Q: How does a nanobody grip a site where greasy side chains lie among charged ones, across both helices and loops?

A: It has to cover the nonpolar patches while giving buried polar groups new partners. The target here is the omega subunit of bacterial RNA polymerase. All structures and effects described are computed predictions, not measurements.

Q: The target is: MVCLDEVTPVIKPTLEELLDQVENKYALVIATAKRARQVKDGSLPMVDIDSANPVTVALEEIATGKIRVEE

The starting nanobody, numbered sequentially rather than by an antibody scheme, is: QVQLVESGGGLVQPGGSLRLSCAASGFTIDDYLMGWFRQDPGKEREFVAALLPGGGITAYADSVKGRFTISRDNAKNTLYLQMNNPKPEDTAVYYCARGDRGFRPKDEDYYDYWGQGTQVTVSS

This is the structural model for those sequences.
């Protein structure tokens, strides 16, 4: 995205908000923690989000299907 | 061209079951947030159930937990809503919807494509 116009930032996911809405809470927590560790350790984000926070990156990846959560 | 076509609605008796289908075309359902909503005439649209992208995470409205099950068949590119033990208050038009982000699966504003709806009537 090349943006010369200021756009409202996409609302960033939080673990608390997503957990409150979904049934698979254990699977979500595990997948988020696993992927956040990978990002913290240098793996490239698969999403373009205005955040360096590994947990926020992982949540956006899950929310957009870049990371699959099984079970 | 994105298209969602619901089917399987009709009259069902309390304690019975009904399965709604949503045939998707123009995209792969596995890659998107997919949801079911319902609406009574004169009321706001109500969230029922959703599958997040990848299909491993589900969300349900409290009013349908334990009775309704969302699922999909990726080979048929079709979303389902299995309605077990329906109640008269489940009577509504049911809509299939697609969204880009599974961040707020219960928020209808996060869905950008909608089907035409299928009527479900639960007899009293």
């Amino acid at each position: 995205m090349v943006c010369l116009d200021e756009v409202t930032p996409v609302i960033k996911p939080t673990l608390e908000e997503l957990l409150d809405q979904v049934e698979n809470k254990y699977a979500l927590v595990i997948a988020t923690a696993k992927r956040a560790r990978q990002v913290k350790d240098g793996s490239l984000p698969m999403v373009d989000i205005d955040s360096a926070n590994p947990v926020t990156v992982a949540l956006e990846e899950i929310a957009t299907g870049k990371i699959r959560v099984e079970e | 061209q994105v298209q969602l076509v619901e089917s399987g609605g009709g009259l069902v008796q309390p304690g019975g079951s009904l399965r709604l289908s949503c045939a998707a075309s123009g995209f792969t359902i596995d890659d998107y947030l997919m949801g079911w909503f319902r609406q009574d005439p004169g009321k706001e649209r109500e969230f029922v159930a959703a599958l997040l992208p990848g299909g491993g995470i589900t969300a349900y409205a409290d009013s349908v937990k334990g009775r309704f099950t969302i699922s999909r068949d990726n080979a048929k590119n079709t979303l389902y809503l299995q309605m077990n033990n329906p109640k008269p208050e489940d009577t509504a038009v049911y809509y299939c919807a697609r969204g880009d982000r599974g961040f707020r699966p219960k928020d209808e504003d996060y869905y950008d494509y909608w089907g035409q709806g299928t009527q479900v009537t639960v007899s009293s």

If we swap in leucine in place of the binder's Arg101, does it hold on any differently?

A: Yes, its predicted hold is far weaker. In CDR3, Arg101 forms a salt bridge with target Glu60 and a hydrogen bond to the backbone of Ile11. Leucine can do neither and only grazes Ala63 and Thr64. The starting design stays.

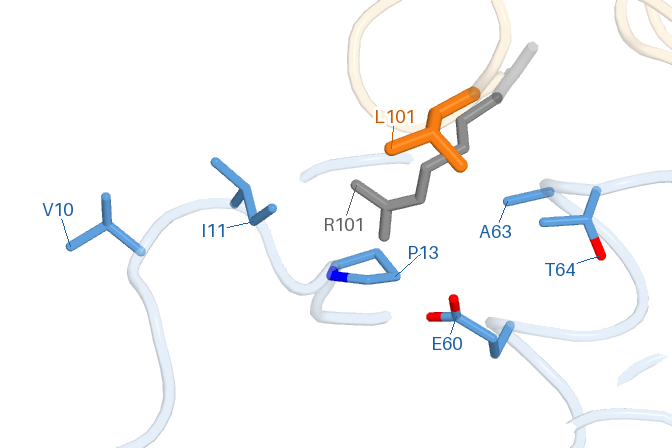
Leucine in place of Arg101 near target Ile11 and Glu60, with the old side chain gray, the new one orange and target residues blue. In every panel, a dashed line is a polar contact in that particular model; the description keeps to bonds found in a majority of the models.

Q: Does glutamine in place of Gly56, with asparagine in place of Arg101, impair binding?

A: Yes, predicted binding is badly impaired. Gln56, in CDR2, keeps the backbone hydrogen bond to target Asn24. Asn101, though polar, misses Ile11 and Glu60, and the binder's Asp30 and Gly54 lose target Arg68. The blame cannot be divided between the mutations.

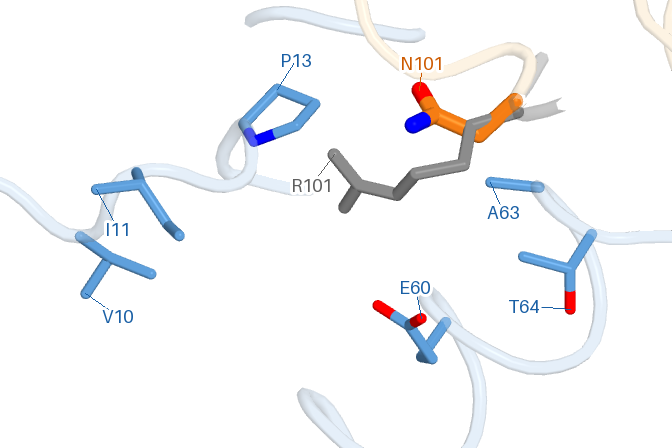
Asparagine in place of Arg101, near target Ile11 and Glu60.

Q: Rate leucine in place of Ile57.

A: Beneficial, by prediction. In CDR2, Ile57 rests against target Val22 and Val69. Leucine keeps Val69 and reaches Asn24 and Leu28, while the binder's Leu52 takes over Val22. Branching farther from the backbone probably suits this largely nonpolar patch. This becomes the best design so far.

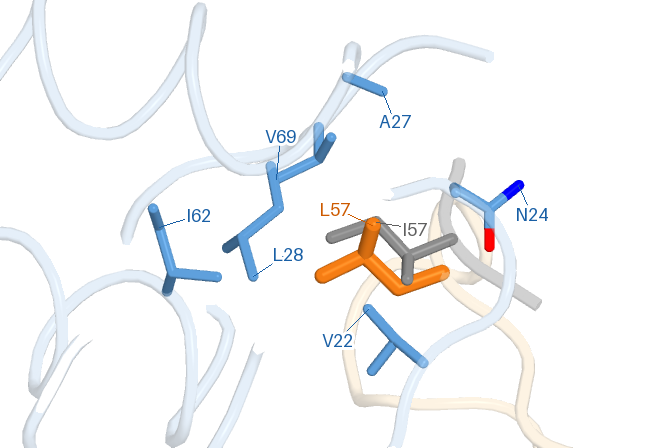
Leucine in place of Ile57, among target Val22, Asn24, Leu28 and Val69.

Q: Tell me whether aspartate in place of Gly56 affects binding.

A: It doesn't appear to in the predictions. Aspartate keeps the bond to target Asn24 and adds hydrogen bonds to the backbone of Val69 and Glu71. It also lies against the like-charged Glu70, which may cancel the gain. Gly56 stays.

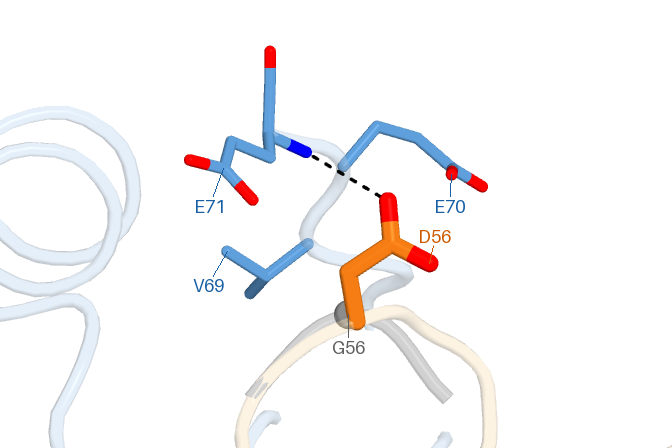
Aspartate in place of Gly56, beside target Val69, Glu70 and Glu71.

Q: With methionine in place of Arg101 and arginine in place of Gly102, does the hold change?

A: Yes, it is predicted to be much poorer. Originally, Arg101 engages target Ile11 and Glu60, and Gly102 bonds backbone to backbone with Ala63. The variant has no reliable modelled placement, so its contacts cannot be read, but moving the arginine along evidently brings no rescue.

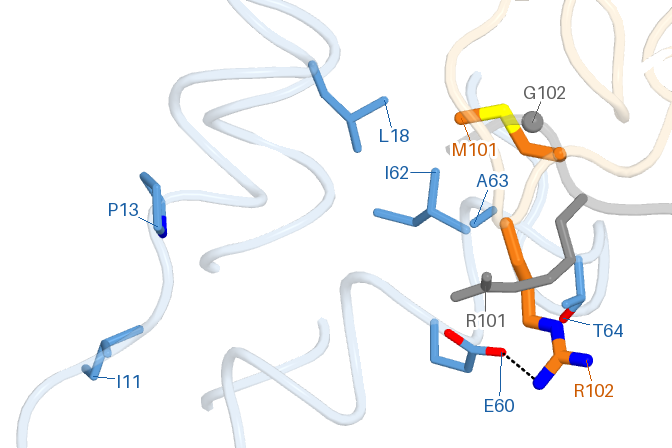
Methionine in place of Arg101 and arginine in place of Gly102, near target Ile11, Glu60 and Ala63.

Q: Does isoleucine in place of Gly102 impair binding?

A: Yes, severely in the model. It touches target Ile62 and Ala63 but gives up glycine's backbone bond. The binder's Pro53 leaves Ala63 and Thr64, and Leu52 leaves Val22, suggesting that the added bulk displaces CDR2.

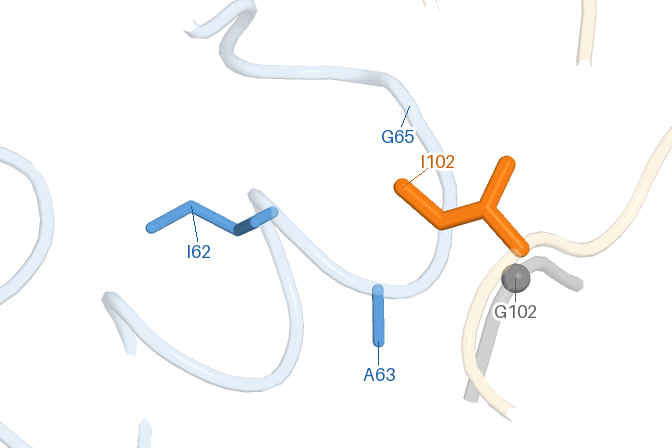
Isoleucine in place of Gly102, beside target Ile62 and Ala63.

Q: How does leucine in place of Gly102 rate?

A: Very harmful, the predictions suggest. Leucine keeps the backbone bond to target Ala63 and lies against Ala63, Thr64 and Gly65, yet the binder's Pro53 and Leu52 lose the same contacts as with isoleucine. Crowding therefore explains both variants better than the bond does. Gly102 stays.

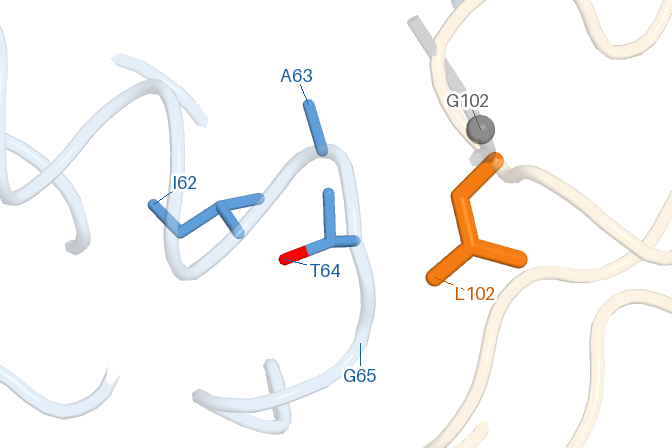
Leucine in place of Gly102, beside target Ala63, Thr64 and Gly65.

Q: Tell me whether valine in place of Leu57 affects binding.

A: It seems to: predicted binding weakens. Valine falls back to target Val22 and Val69, missing Asn24 and Leu28, and the binder's Leu52 loses Val22. This resembles the original isoleucine, so leucine's reach probably matters. Leu57 stays.

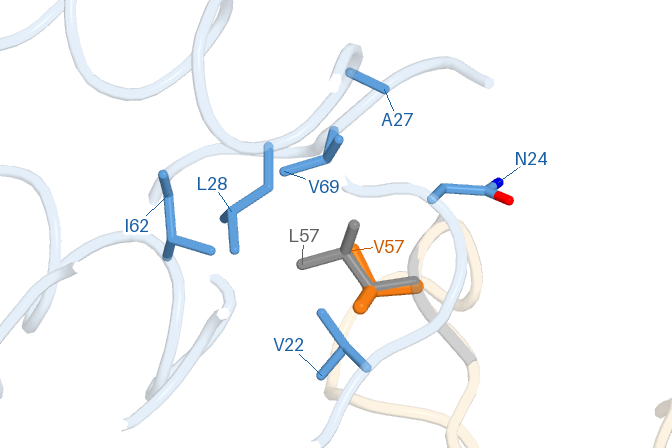
Valine in place of Leu57, among target Val22, Asn24, Leu28 and Val69.

Q: If we swap in asparagine in place of Asp30 and tyrosine in place of Arg104, is the hold different?

A: Yes, the computed hold drops sharply. Asp30, in CDR1, pairs with target Arg68, and Arg104, in CDR3, with Glu17. Both salt bridges go: Asn30 finds no lasting partner, and Tyr104 leans on Pro13. The binder's Arg101 also loses its bond to Ile11. Neither mutation is kept.

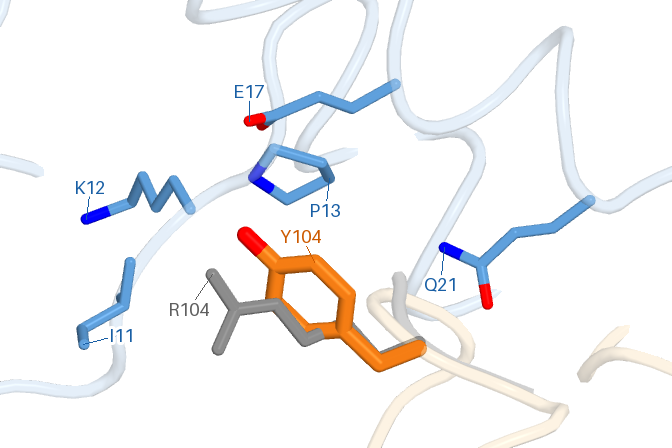
Tyrosine in place of Arg104, near target Pro13 and Glu17.

Q: Does valine in place of Asp100, with isoleucine in place of Phe103, impair binding?

A: No, predicted binding improves. Position 100 hardly meets the target either way. Ile103 keeps phenylalanine's contacts with target Ile11 and Pro13 and trades Glu17 for Ala63, while the binder's Arg101 gains Thr64. A smaller hydrophobic group may fit better, though neither CDR3 mutation can be credited alone. Both enter the best design so far.

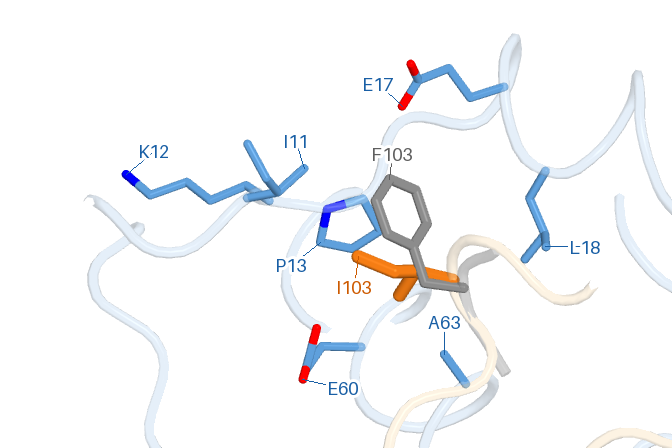
Isoleucine in place of Phe103, among target Ile11, Pro13, Glu17 and Ala63.

Q: Rate isoleucine in place of Thr58 together with methionine in place of Arg104.

A: Most likely very harmful, as modelled. Ile58, in CDR2, keeps the backbone bonds to target Glu23 and Asn24 but lacks the hydroxyl that threonine offers Asn24. Uncharged Met104 loses the Glu17 salt bridge. Either loss could be responsible, and both mutations are dropped.

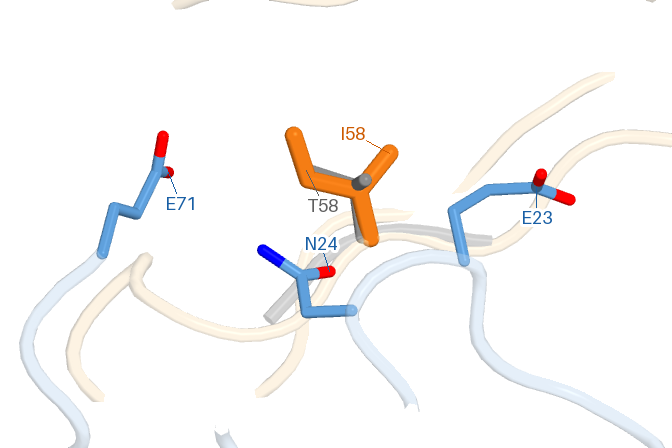
Isoleucine in place of Thr58, beside target Glu23 and Asn24.

Q: Tell me whether glutamate in place of Gly54 affects binding.

A: It seems to: predicted binding weakens greatly. Glutamate replaces glycine's backbone bond to target Arg68 with a salt bridge and touches Gly65. However, the binder's Asp30 loses its own bridge to Arg68, and Gly56 loses Asn24. The new acid may compete with Asp30 and distort CDR2, so Gly54 stays.

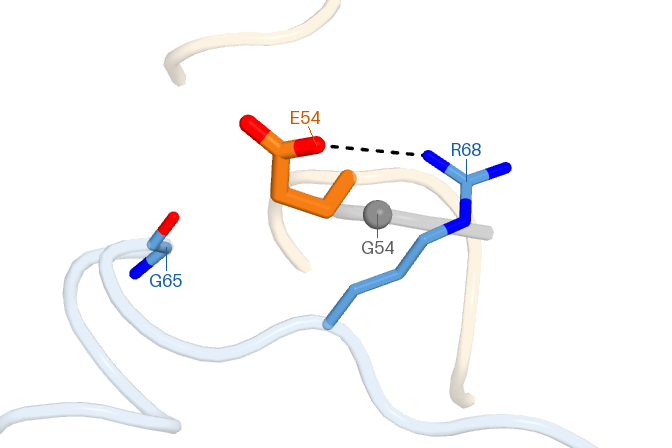
Glutamate in place of Gly54, near target Gly65 and Arg68.

Q: With leucine in place of Pro105, does the binder hold on differently?

A: Yes, less well by prediction. Leucine still lies against target Gln21, and both it and the binder's Ile103 gain backbone bonds there. But Lys106 loses its bond to Gln21, Ile103 leaves Ala63 and Leu52 leaves Val22. Proline's rigidity may keep CDR3 in register, and it stays.

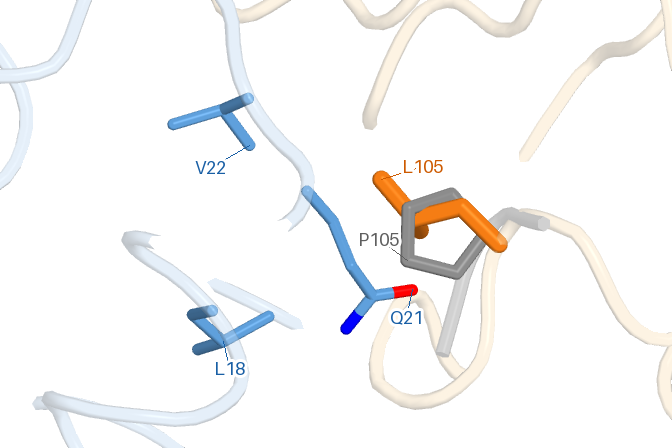
Leucine in place of Pro105, near target Gln21 and Val22.

Q: Does phenylalanine in place of Ile103, with tyrosine in place of Arg104, impair binding?

A: Yes, heavily in the prediction. Phe103 shifts from target Ile11 toward Leu18 and Leu59, while Tyr104 scarcely reaches the target and forfeits the Glu17 salt bridge. Every variant lacking Arg104 fares badly, which implicates that charge, although each carries another mutation. Neither change is kept.

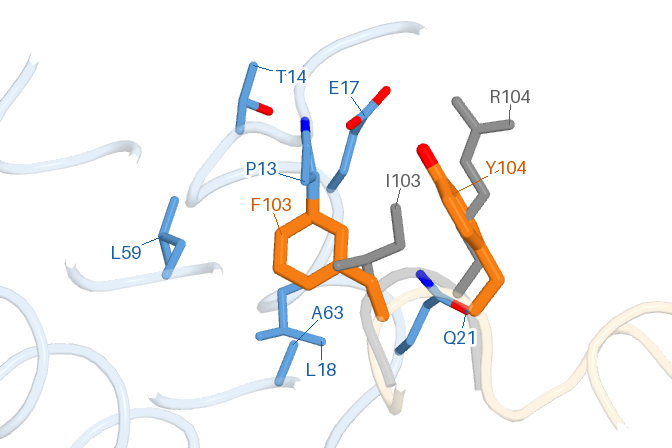
Phenylalanine in place of Ile103 and tyrosine in place of Arg104, near target Pro13, Glu17, Leu18 and Leu59.

Q: Rate phenylalanine in place of Leu57 with serine in place of Arg101.

A: Very harmful, according to the model. Phe57 keeps leucine's contacts and adds target Ala27 and Ile62, but little Ser101 loses the bonds to Ile11 and Glu60. That loss could mask any benefit from the ring. Both are set aside.

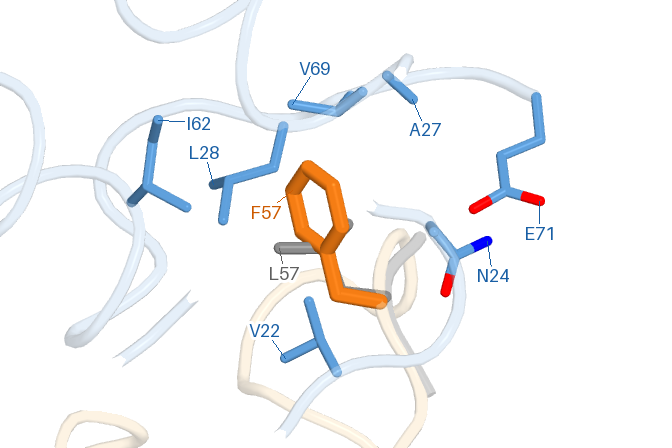
Phenylalanine in place of Leu57, among target Ala27, Leu28, Ile62 and Val69.

Q: Tell me whether phenylalanine in place of Arg101 affects binding.

A: It seems to: predicted binding is far weaker. No dependable bound arrangement emerges, so there are no new contacts to interpret. The ring presumably cannot replace arginine's charge for target Glu60 or its hydrogen bond to Ile11.

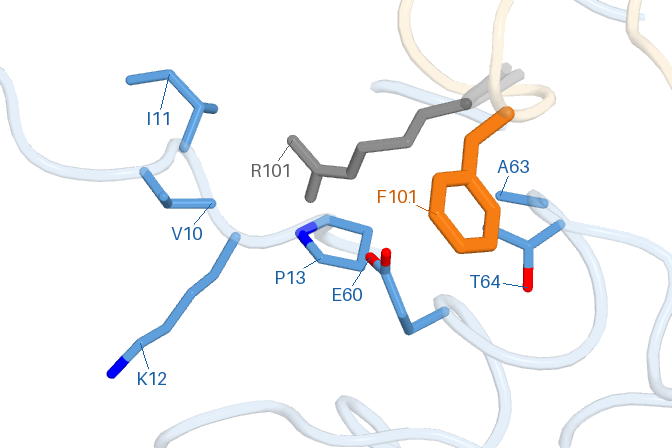
Phenylalanine in place of Arg101, laid onto the earlier design's pose near target Ile11 and Glu60.

Q: Which design is best overall?

A: The one carrying Leu57, Val100 and Ile103, which has a confidently modelled interface and is predicted to bind better than the start: QVQLVESGGGLVQPGGSLRLSCAASGFTIDDYLMGWFRQDPGKEREFVAALLPGGGLTAYADSVKGRFTISRDNAKNTLYLQMNNPKPEDTAVYYCARGVRGIRPKDEDYYDYWGQGTQVTVSS

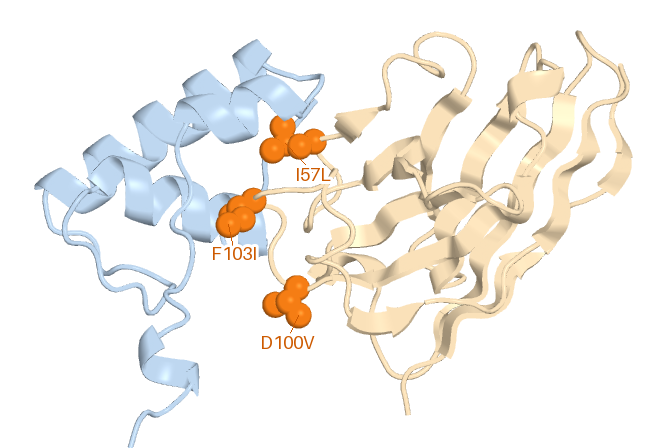
The whole final complex, with the target pale blue, the binder pale orange and side chains that differ from the start as orange spheres.

Q: What does this target want from a binder?

A: The predictions favor arginine at binder position 101, reaching target Glu60 and the Ile11 backbone. They also support Arg104 against Glu17, Asp30 against Arg68 and Thr58 against Asn24, though these are changed only in paired mutations.

For the nonpolar patches, they favor leucine at 57, reaching target Leu28 and Val69, and isoleucine at 103, against Ile11, Pro13 and Ala63, in company with Val100. Binder position 56 tolerates aspartate without gain.

They argue against removing the arginines' charges, shortening Leu57, adding bulk at Gly102, putting glutamate at Gly54 or trading Pro105 for leucine. Here a new contact tends not to pay when it displaces existing ones.